# An antibody against the acidic helix of a phage gp36-like protein

Charged groups are costly to bury, because a binder must replace the water they lose. This site, on a phage gp36-like protein from Sporomusaceae, posed that problem: acidic side chains on a helix lay beside nonpolar residues and exposed backbone.

Target sequence: MIYCFIDDIRDELLKKLVTEDDLQEAGNEIDDLARSLNVNPAKIPNPAPNTVKKLAAALTLTITARNSSLMNASGDGEDAYEKKRQVWAKEVDRLSRMITPELLLGGNPPEKRRFPMTVEMKRA

Starting antibody Fv: VH: EVQLVESGGGLVQPGGSLRLSCAASGFTFSRYTMNWVRQAPGKGLEWVSYIKSRGGTTYYADSVKGRFTISRDNAKNSLYLQMNSLRAEDTAVYYCARNQMEYSGGPAFGHWGQGTLVTVSS VL: DIQLTQSPSSLSASVGDRVTITCQASQDIDDALNWYQQKPGKAPKLLIYDATTLQTGVPSRFSGSGSGTDFTFTISSLQPEDIATYYCQQGSDKEPLTFGGGTKVEIK

Folding the sequences together gives this model.
């Protein structure tokens, strides 16, 4: 599924290069992540939760930068897209570590660490 | 303004071939999945084929698989449908349609051409 | 291969009436259902995508609901310019797409 739109994208250079294929590929990565956490992607809200939208945008920009990183005829300075890919790939890593089943289903991001609570989990 | 203009329709005999074109303007063509959708006279819409924005991935309806080939030339902002081994049931208006990027679950066709008529008759 | 069954195939209603059209998918498609309007001699026009989201510029009297297999398209107050045939459509980026059979809407 597609989890972010062009208007969600904050890199104005890469935004002009984003294709529908890039949005779909990013969505497929999120679907795979959800399945790895035993979450049915169809249960992810539309619009997607904010952290999921941010991850989708970072994935999209990583993919767009990768696909725009062409062999250069000019030589030096040629990997501006590769530099952007590296920046967005680090953001993907950061955001991916925040993803939990609760967050995928519209929950809040995990709280910062606090004293442990005794928790009695109810079956849902 | 987004514009899609189909051409290449006409009268052809069964077993013949025809090549349809769709000229795109007013948007960055290479960013979008493109489709052919047909409508037989007095009948409903039938999706025929699509080609993804970077050109490597194509899909076809079973009714045309093996006979029709979708292609695109992103440098010319053009979409094509090569139709071979034409049959009477291929008689239809053929529309060029562009996916929109605003969807979550299922591709939606936000822009359409006005269509070109293909008539397959002996 | 997903089949879409639209009902009814045609209907007549008066201006101001509430019109309801249904689309049933042969399997669960979540919210991956779109609605189109086609006037005679014209190309189709997208009205609703993702089952419920109104396309930009489409009047608010049009609405969609449903998920899974059962979907509904509603015109809350039929207007003369709404005479058309309406189609549901489903698909994904990995599979063939399909249209429903269409529903012709006429004014009494």
């Amino acid at each position: 599924m597609i989890y972010c739109f062009i208007d969600d994208i904050r890199d104005e250079l890469l935004k002009k290069l984003v294709t529908e294929d890039d949005l779909q590929e990013a969505g497929n990565e999120i679907d795979d992540l959800a399945r790895s956490l035993n979450v049915n992607p169809a249960k992810i809200p539309n619009p997607a939760p904010n952290t999921v939208k941010k991850l989708a945008a970072a994935l999209t920009l990583t993919i767009t930068a990768r696909n725009s990183s062409l062999m250069n005829a000019s030589g030096d300075g040629e990997d501006a897209y590769e530099k952007k890919r590296q920046v967005w790939a680090k953001e993907v890593d950061r955001l991916s570590r925040m993803i939990t089943p609760e967050l995928l289903l519209g929950g809040n991001p995990p709280e910062k660490r606090r004293f442990p609570m005794t928790v009695e989990m109810k079956r849902a | 303004e987004v514009q899609l203009v189909e051409s290449g329709g006409g009268l052809v005999q069964p077993g013949g071939s025809l090549r349809l074109s769709c000229a795109a303007s007013g948007f960055t063509f290479s960013r979008y999945t493109m489709n052919w959708v047909r409508q037989a006279p007095g009948k409903g819409l039938e999706w025929v084929s699509y080609i993804k924005s970077r050109g490597g991935t194509t899909y076809y309806a079973d009714s045309v698989k093996g006979r029709f080939t979708i292609s695109r030339d992103n440098a010319k902002n053009s979409l094509y449908l090569q139709m071979n081994s034409l049959r009477a049931e291929d008689t239809a208006v053929y529309y060029c349609a562009r996916n929109q990027m605003e969807y979550s679950g299922g591709p939606a066709f936000g822009h359409w051409g006005q269509g070109t008529l293909v008539t397959v008759s002996s | 291969d997903i089949q879409l069954t639209q009902s009814p195939s045609s209907l007549s209603a008066s201006v101001g009436d509430r019109v309801t059209i249904t689309c049933q998918a042969s399997q669960d498609i979540d919210d991956a259902l779109n609605w189109y309007q086609q006037k005679p001699g014209k190309a189709p026009k997208l009205l609703i995508y993702d089952a419920t989201t109104l396309q930009t510029g489409v009047p608010s009297r049009f609405s969609g609901s449903g998920s899974g297999t059962d979907f509904t398209f509603t015109i809350s107050s039929l207007q003369p310019e709404d005479i058309a045939t309406y189609y549901c459509q489903q698909g994904s980026d990995k599979e063939p797409l399909t249209f429903g059979g269409g529903t012709k809407v006429e004014i009494k």

Every structure and binding outcome here was computed rather than measured. Antibody residues are marked HC (heavy chain) or LC (light chain) and numbered sequentially along each chain; unmarked residues belong to the target.

At the start, HC Thr33, HC Asn99 and HC Tyr103 hydrogen-bonded to Glu20, while CDR-H2 engaged Asp21 and Asp22.

## CDR-H3 and its neighbours

The first candidate combined HC Gly105 to Arg with LC Pro96 to Val, and predicted affinity increased. The glycine had only grazed Met1, whereas arginine packed against it and hydrogen-bonded to the Ile44 backbone. LC position 96 made no steady contact either way, and LC Asp93 lost its packing on Gln24. Arginine's reach was the likelier source of the gain, and both substitutions were kept.

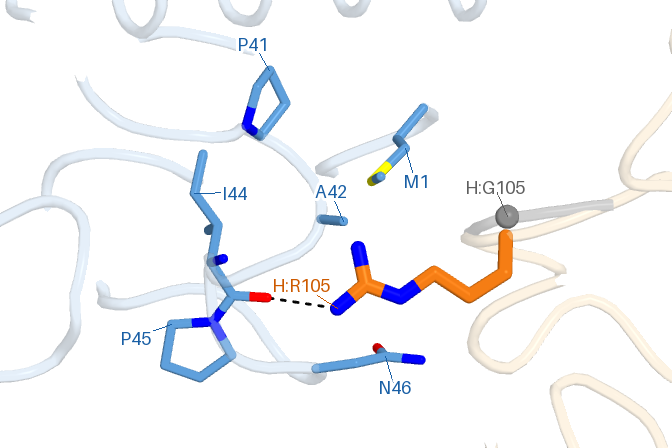
HC Gly105 to Arg near Met1, Ile44 and Asn46, with the old side chain gray, the new orange and target residues blue. Dashes in these pictures mark polar contacts in a single prediction; a bond that most other predictions lack is treated as absent in the text.

With HC Gln100 to Thr and LC Lys94 to Asn added, the antibody was predicted to bind more tightly. HC position 100 just brushed Glu20 before and after, and LC position 94 lost faint contacts with Met1 and Asn28. The contacts did not explain the gain, but this became the best design so far.

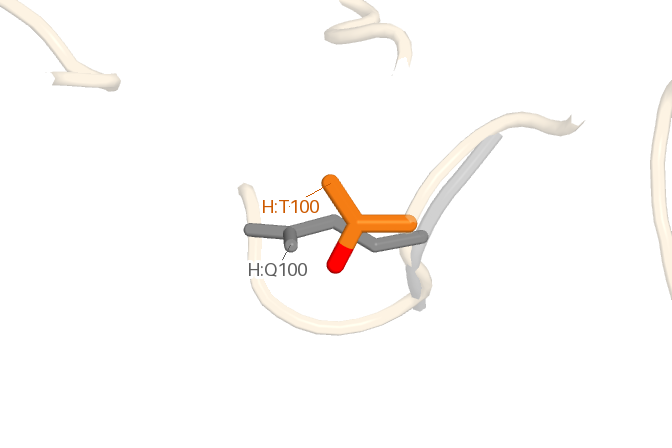
HC Gln100 to Thr, with no target residue close enough to draw.

For HC Tyr32 to Gln with HC Tyr103 to Leu, the predicted effect was strongly negative. No reliable binding arrangement emerged, and the pair was dropped. HC Tyr32 had scarcely reached Glu20, but HC Tyr103 had packed on Ile2 and Glu20 and hydrogen-bonded to Glu20 and Gln24. Leucine has neither ring nor hydroxyl, making it the stronger suspect.

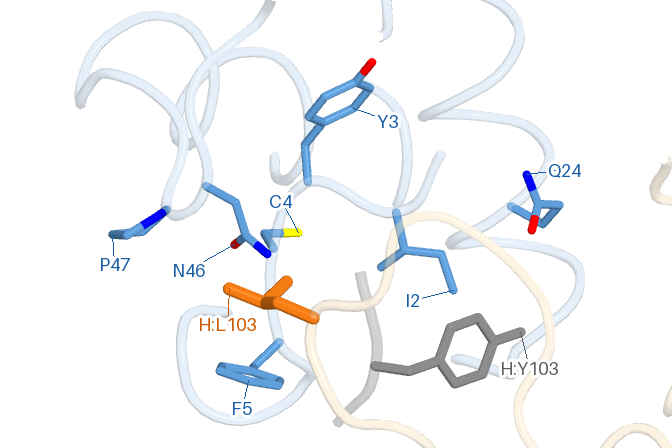
HC Tyr103 to Leu, with Ile2, Phe5 and Gln24 among the target residues.

Combining HC Tyr32 to Leu, HC Asn99 to Leu and HC Tyr103 to His sharply decreased predicted affinity. Both leucines packed on Glu20, but the hydrogen bonds from HC positions 99 and 103 vanished, and histidine merely grazed Phe5. HC Ser104 lost its backbone pairing with Ile2 to HC Arg105. Covering a carboxylate while removing its partners was probably costly, and none of the three was kept.

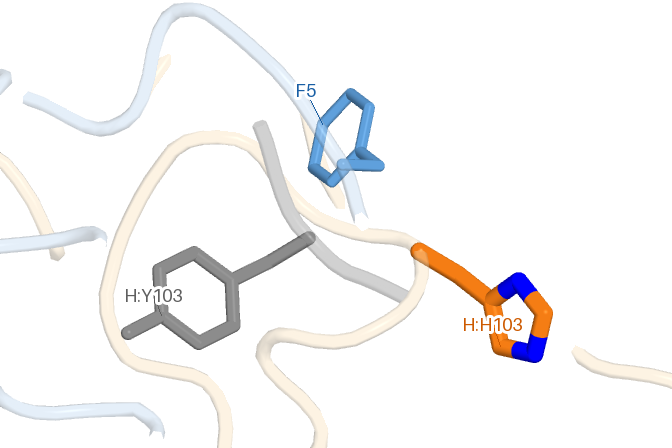
HC Tyr103 to His beside Phe5, with the old binder laid onto the new pose.

## The loops facing Glu20 and Asp21

A candidate carrying HC Thr33 to Ser and HC Lys52 to Arg was predicted to bind much more weakly and was discarded. Serine preserved the hydrogen bonds to Glu20, and arginine added a salt bridge to the existing packing on Asp21. The only loss, a hydrogen bond from HC Ser104 to the Ile2 backbone, hardly accounted for so large a decline.

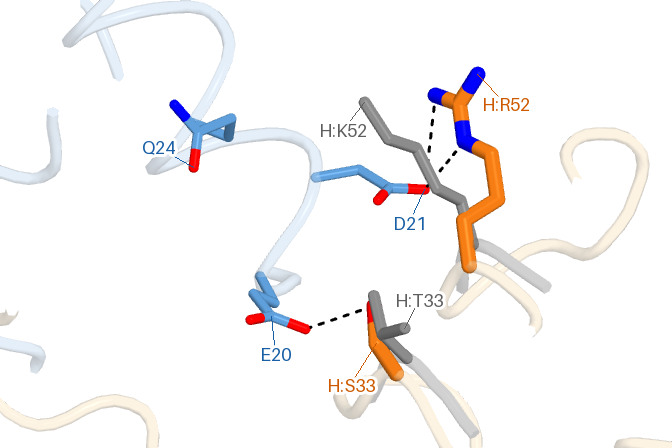
HC Thr33 to Ser and HC Lys52 to Arg beside Glu20, Asp21 and Gln24.

Next came HC Phe29 to Leu, HC Gly55 to Ser and LC Asp30 to Asn, and the predicted effect was positive. Where glycine had made no steady contact, serine hydrogen-bonded to Asp21 through both backbone and side chain, plausibly helping to replace the carboxylate's water. HC position 29 stayed off the target, and LC position 30 loosened its contact with Ala42. HC Arg31 also gained contacts with Lys16, and HC Ser53 bonded to the Asp21 backbone. All three substitutions entered the best design so far, their individual contributions unresolved.

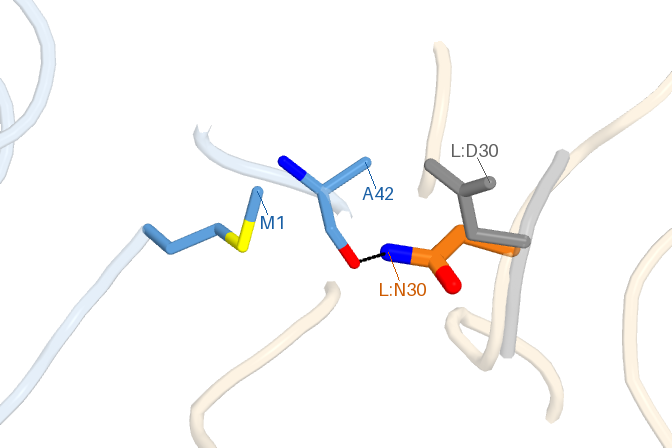
LC Asp30 to Asn near Met1 and Ala42.

After HC Arg31 to Asn and HC Ser104 to Gln, predicted affinity decreased. The shorter asparagine kept a hydrogen bond to the Lys16 backbone but lost those to Lys15 and Val18. Glutamine reached the backbone of Pro45 and Ala48 and packed on Ile2, Tyr3 and Asn46, while HC Arg105 lost its own packing on Asn46. The additions apparently did not repay the losses, and the pair was set aside.

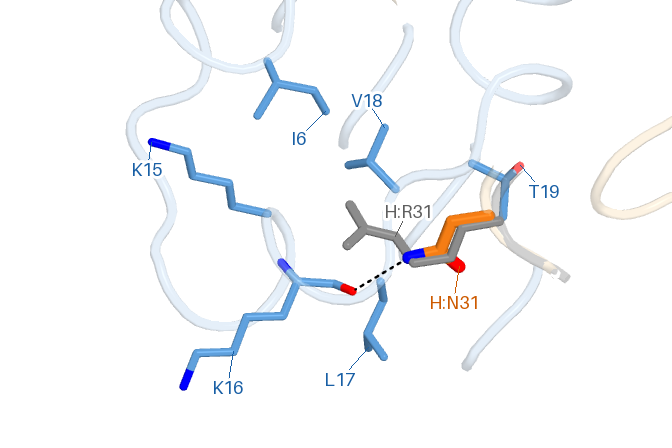
HC Arg31 to Asn beside the target stretch from Lys15 to Thr19.

## The rim and centre of the interface

Pairing HC Glu102 with a change to Trp and HC Arg105 with a change to Thr greatly decreased predicted affinity. Tryptophan packed on Phe5 and Asp7, where glutamate had only skimmed Phe5. Threonine still touched Met1 but lost the Ile44 hydrogen bond and Asn46 packing. Lost reach, added bulk or both may have been responsible, and neither substitution was retained.

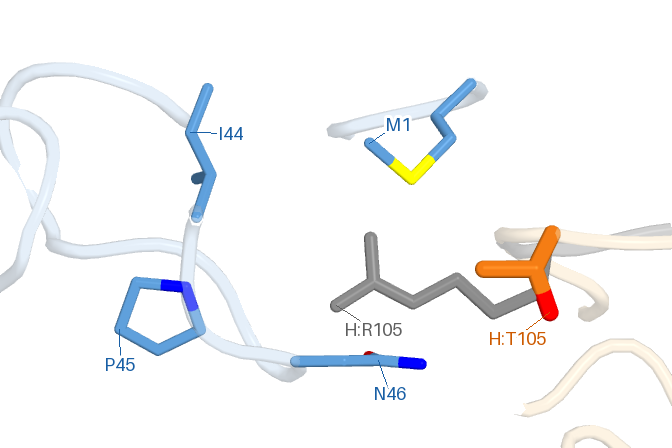
HC Arg105 to Thr near Met1, Ile44, Pro45 and Asn46.

HC Ser30 to Asn, HC Tyr32 to Gln and HC Asn99 to Gly together had a negative predicted effect and were not adopted. The first two positions remained marginal contacts. Glycine gave up the hydrogen bond and packing on Glu20, a likely cause, although HC Arg31 also lost packing on Lys16 and Thr19.

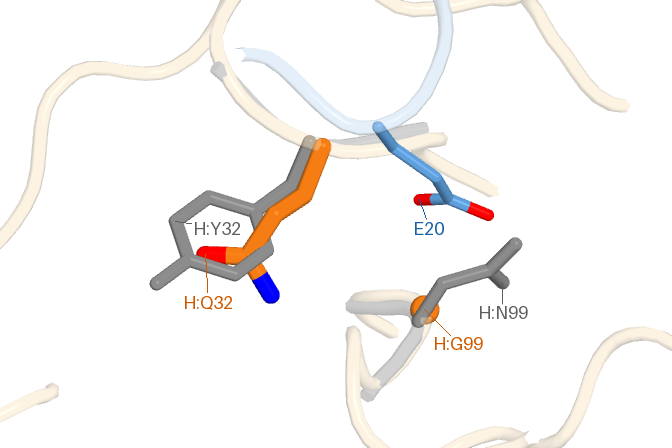
HC Asn99 to Gly and HC Tyr32 to Gln beside Glu20.

The candidate with HC Tyr32 to Phe, HC Arg54 to His and LC Asp50 to Gly was predicted to bind more weakly, so it went no further. Phenylalanine, like tyrosine, barely met Glu20. Histidine, shorter and usually neutral, held Asp21 but lost the Asp22 salt bridge and packing on Thr19 and Asn67. Glycine surrendered a hydrogen bond to Asn46, but HC Ser104 and LC Asp31 formed new ones there, leaving the salt bridge the more suggestive loss.

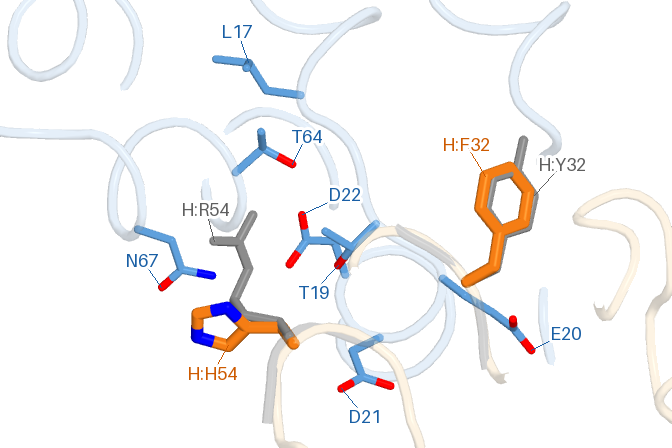
HC Arg54 to His and HC Tyr32 to Phe, with Glu20, Asp21, Asp22 and Asn67.

Predicted affinity fell with HC Asn99 to Gly and HC Tyr103 to Trp, which were also dropped. Tryptophan, a ring with a hydrogen-bond donor, preserved the contacts with Ile2 and Glu20. Glycine again lost its bond to Glu20, as did the HC Thr33 backbone, suggesting that this carboxylate needed its full set of partners.

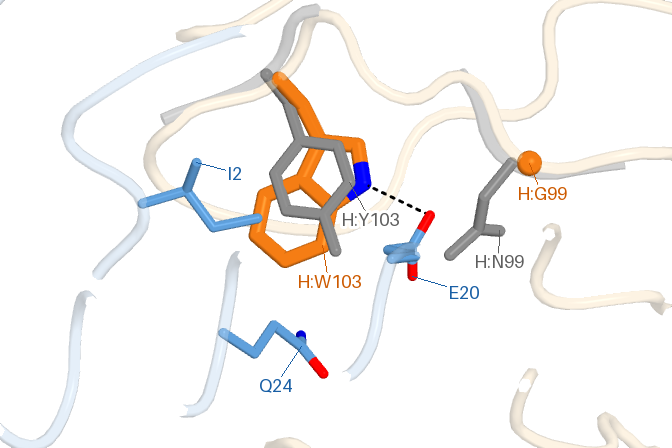
HC Tyr103 to Trp and HC Asn99 to Gly near Ile2, Glu20 and Gln24.

For HC Met101 to Tyr, HC Arg105 to Leu and LC Asn30 to Asp, the predicted effect was severely negative. The candidate could not be placed with confidence and was rejected. Flexible methionine had nestled among Ile6, Thr19, Glu20 and Leu23, where a rigid ring might not fit, and leucine could not supply arginine's hydrogen bond to Ile44. The LC substitution restored the starting residue at a peripheral position.

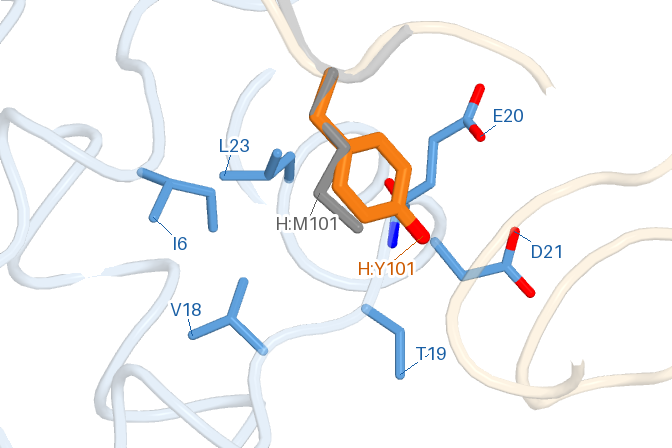
HC Met101 to Tyr among Ile6, Thr19, Glu20 and Leu23, with the variant laid onto the earlier pose.

Introducing HC Ser55 to Asn and HC Ser104 to Asn decreased predicted affinity, and both serines stayed. HC position 55 lost its side-chain hydrogen bond to Asp21. HC Asn104 kept the bonds to Ile2 and packed on Asn46, but HC Arg105 lost that contact, as it had with glutamine. Larger side chains here may have competed with the arginine.

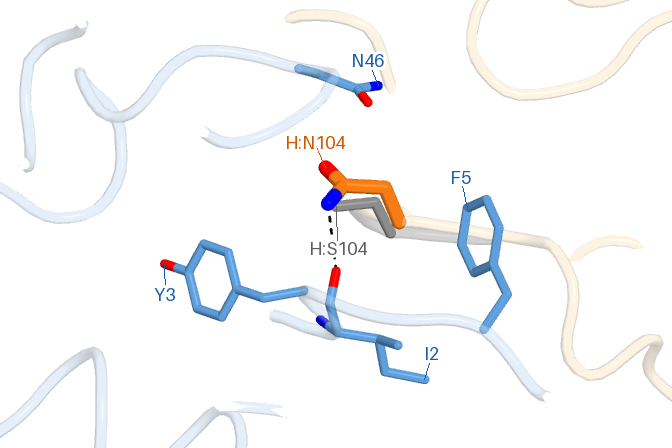
HC Ser104 to Asn near Ile2, Tyr3, Phe5 and Asn46.

With HC Tyr32 to Asn, HC Arg54 to Leu and HC Met101 to Lys, the antibody was predicted to bind far more weakly. No dependable complex was modelled, and the candidate was abandoned. HC position 32 had been a marginal contact, but leucine could not form the Asp22 salt bridge, and lysine would have brought a charge near nonpolar Ile6 and Leu23. Either could have contributed.

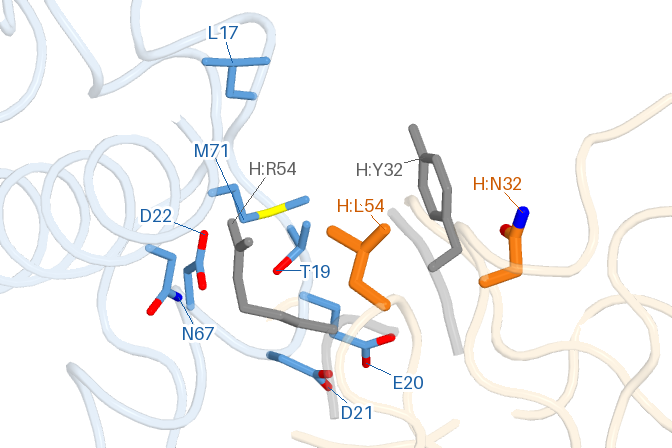
HC Arg54 to Leu and HC Tyr32 to Asn, with Glu20, Asp21, Asp22 and Asn67.

## The resulting interface

The best design overall carried HC Leu29, Ser55, Thr100 and Arg105 with LC Asn30, Asn94 and Val96. Its interface was modelled with confidence, and its predicted affinity was far above that of the start.

Final sequence: VH: EVQLVESGGGLVQPGGSLRLSCAASGFTLSRYTMNWVRQAPGKGLEWVSYIKSRSGTTYYADSVKGRFTISRDNAKNSLYLQMNSLRAEDTAVYYCARNTMEYSRGPAFGHWGQGTLVTVSS VL: DIQLTQSPSSLSASVGDRVTITCQASQDINDALNWYQQKPGKAPKLLIYDATTLQTGVPSRFSGSGSGTDFTFTISSLQPEDIATYYCQQGSDNEVLTFGGGTKVEIK

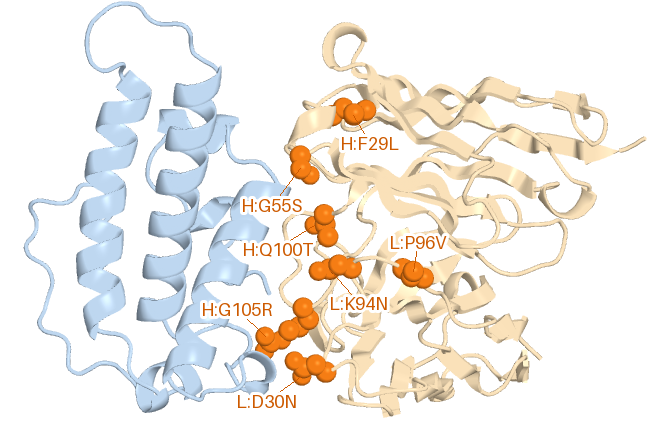
The final complex, with the target pale blue, the binder pale orange and side chains differing from the start as orange spheres.

Because substitutions came in groups, the preferences at single positions remained inferences. The predictions favored hydrogen-bond donors around the acidic helix: HC Thr33, Asn99 and Tyr103 for Glu20, and small hydroxyl side chains at HC positions 53 and 55 for Asp21. They favored long, positively charged arginines at HC position 54 for Asp22, and at HC positions 31 and 105 for exposed backbone. Flexible, nonpolar HC Met101 suited Ile6 and Leu23, while compact HC Ser104 paired with the Ile2 backbone.

The predictions disfavored stripping partners from the carboxylates, shortening those arginines, and putting a ring or charge at HC position 101. Extra packing or a new salt bridge was no guarantee of tighter predicted binding when an established hydrogen bond was lost.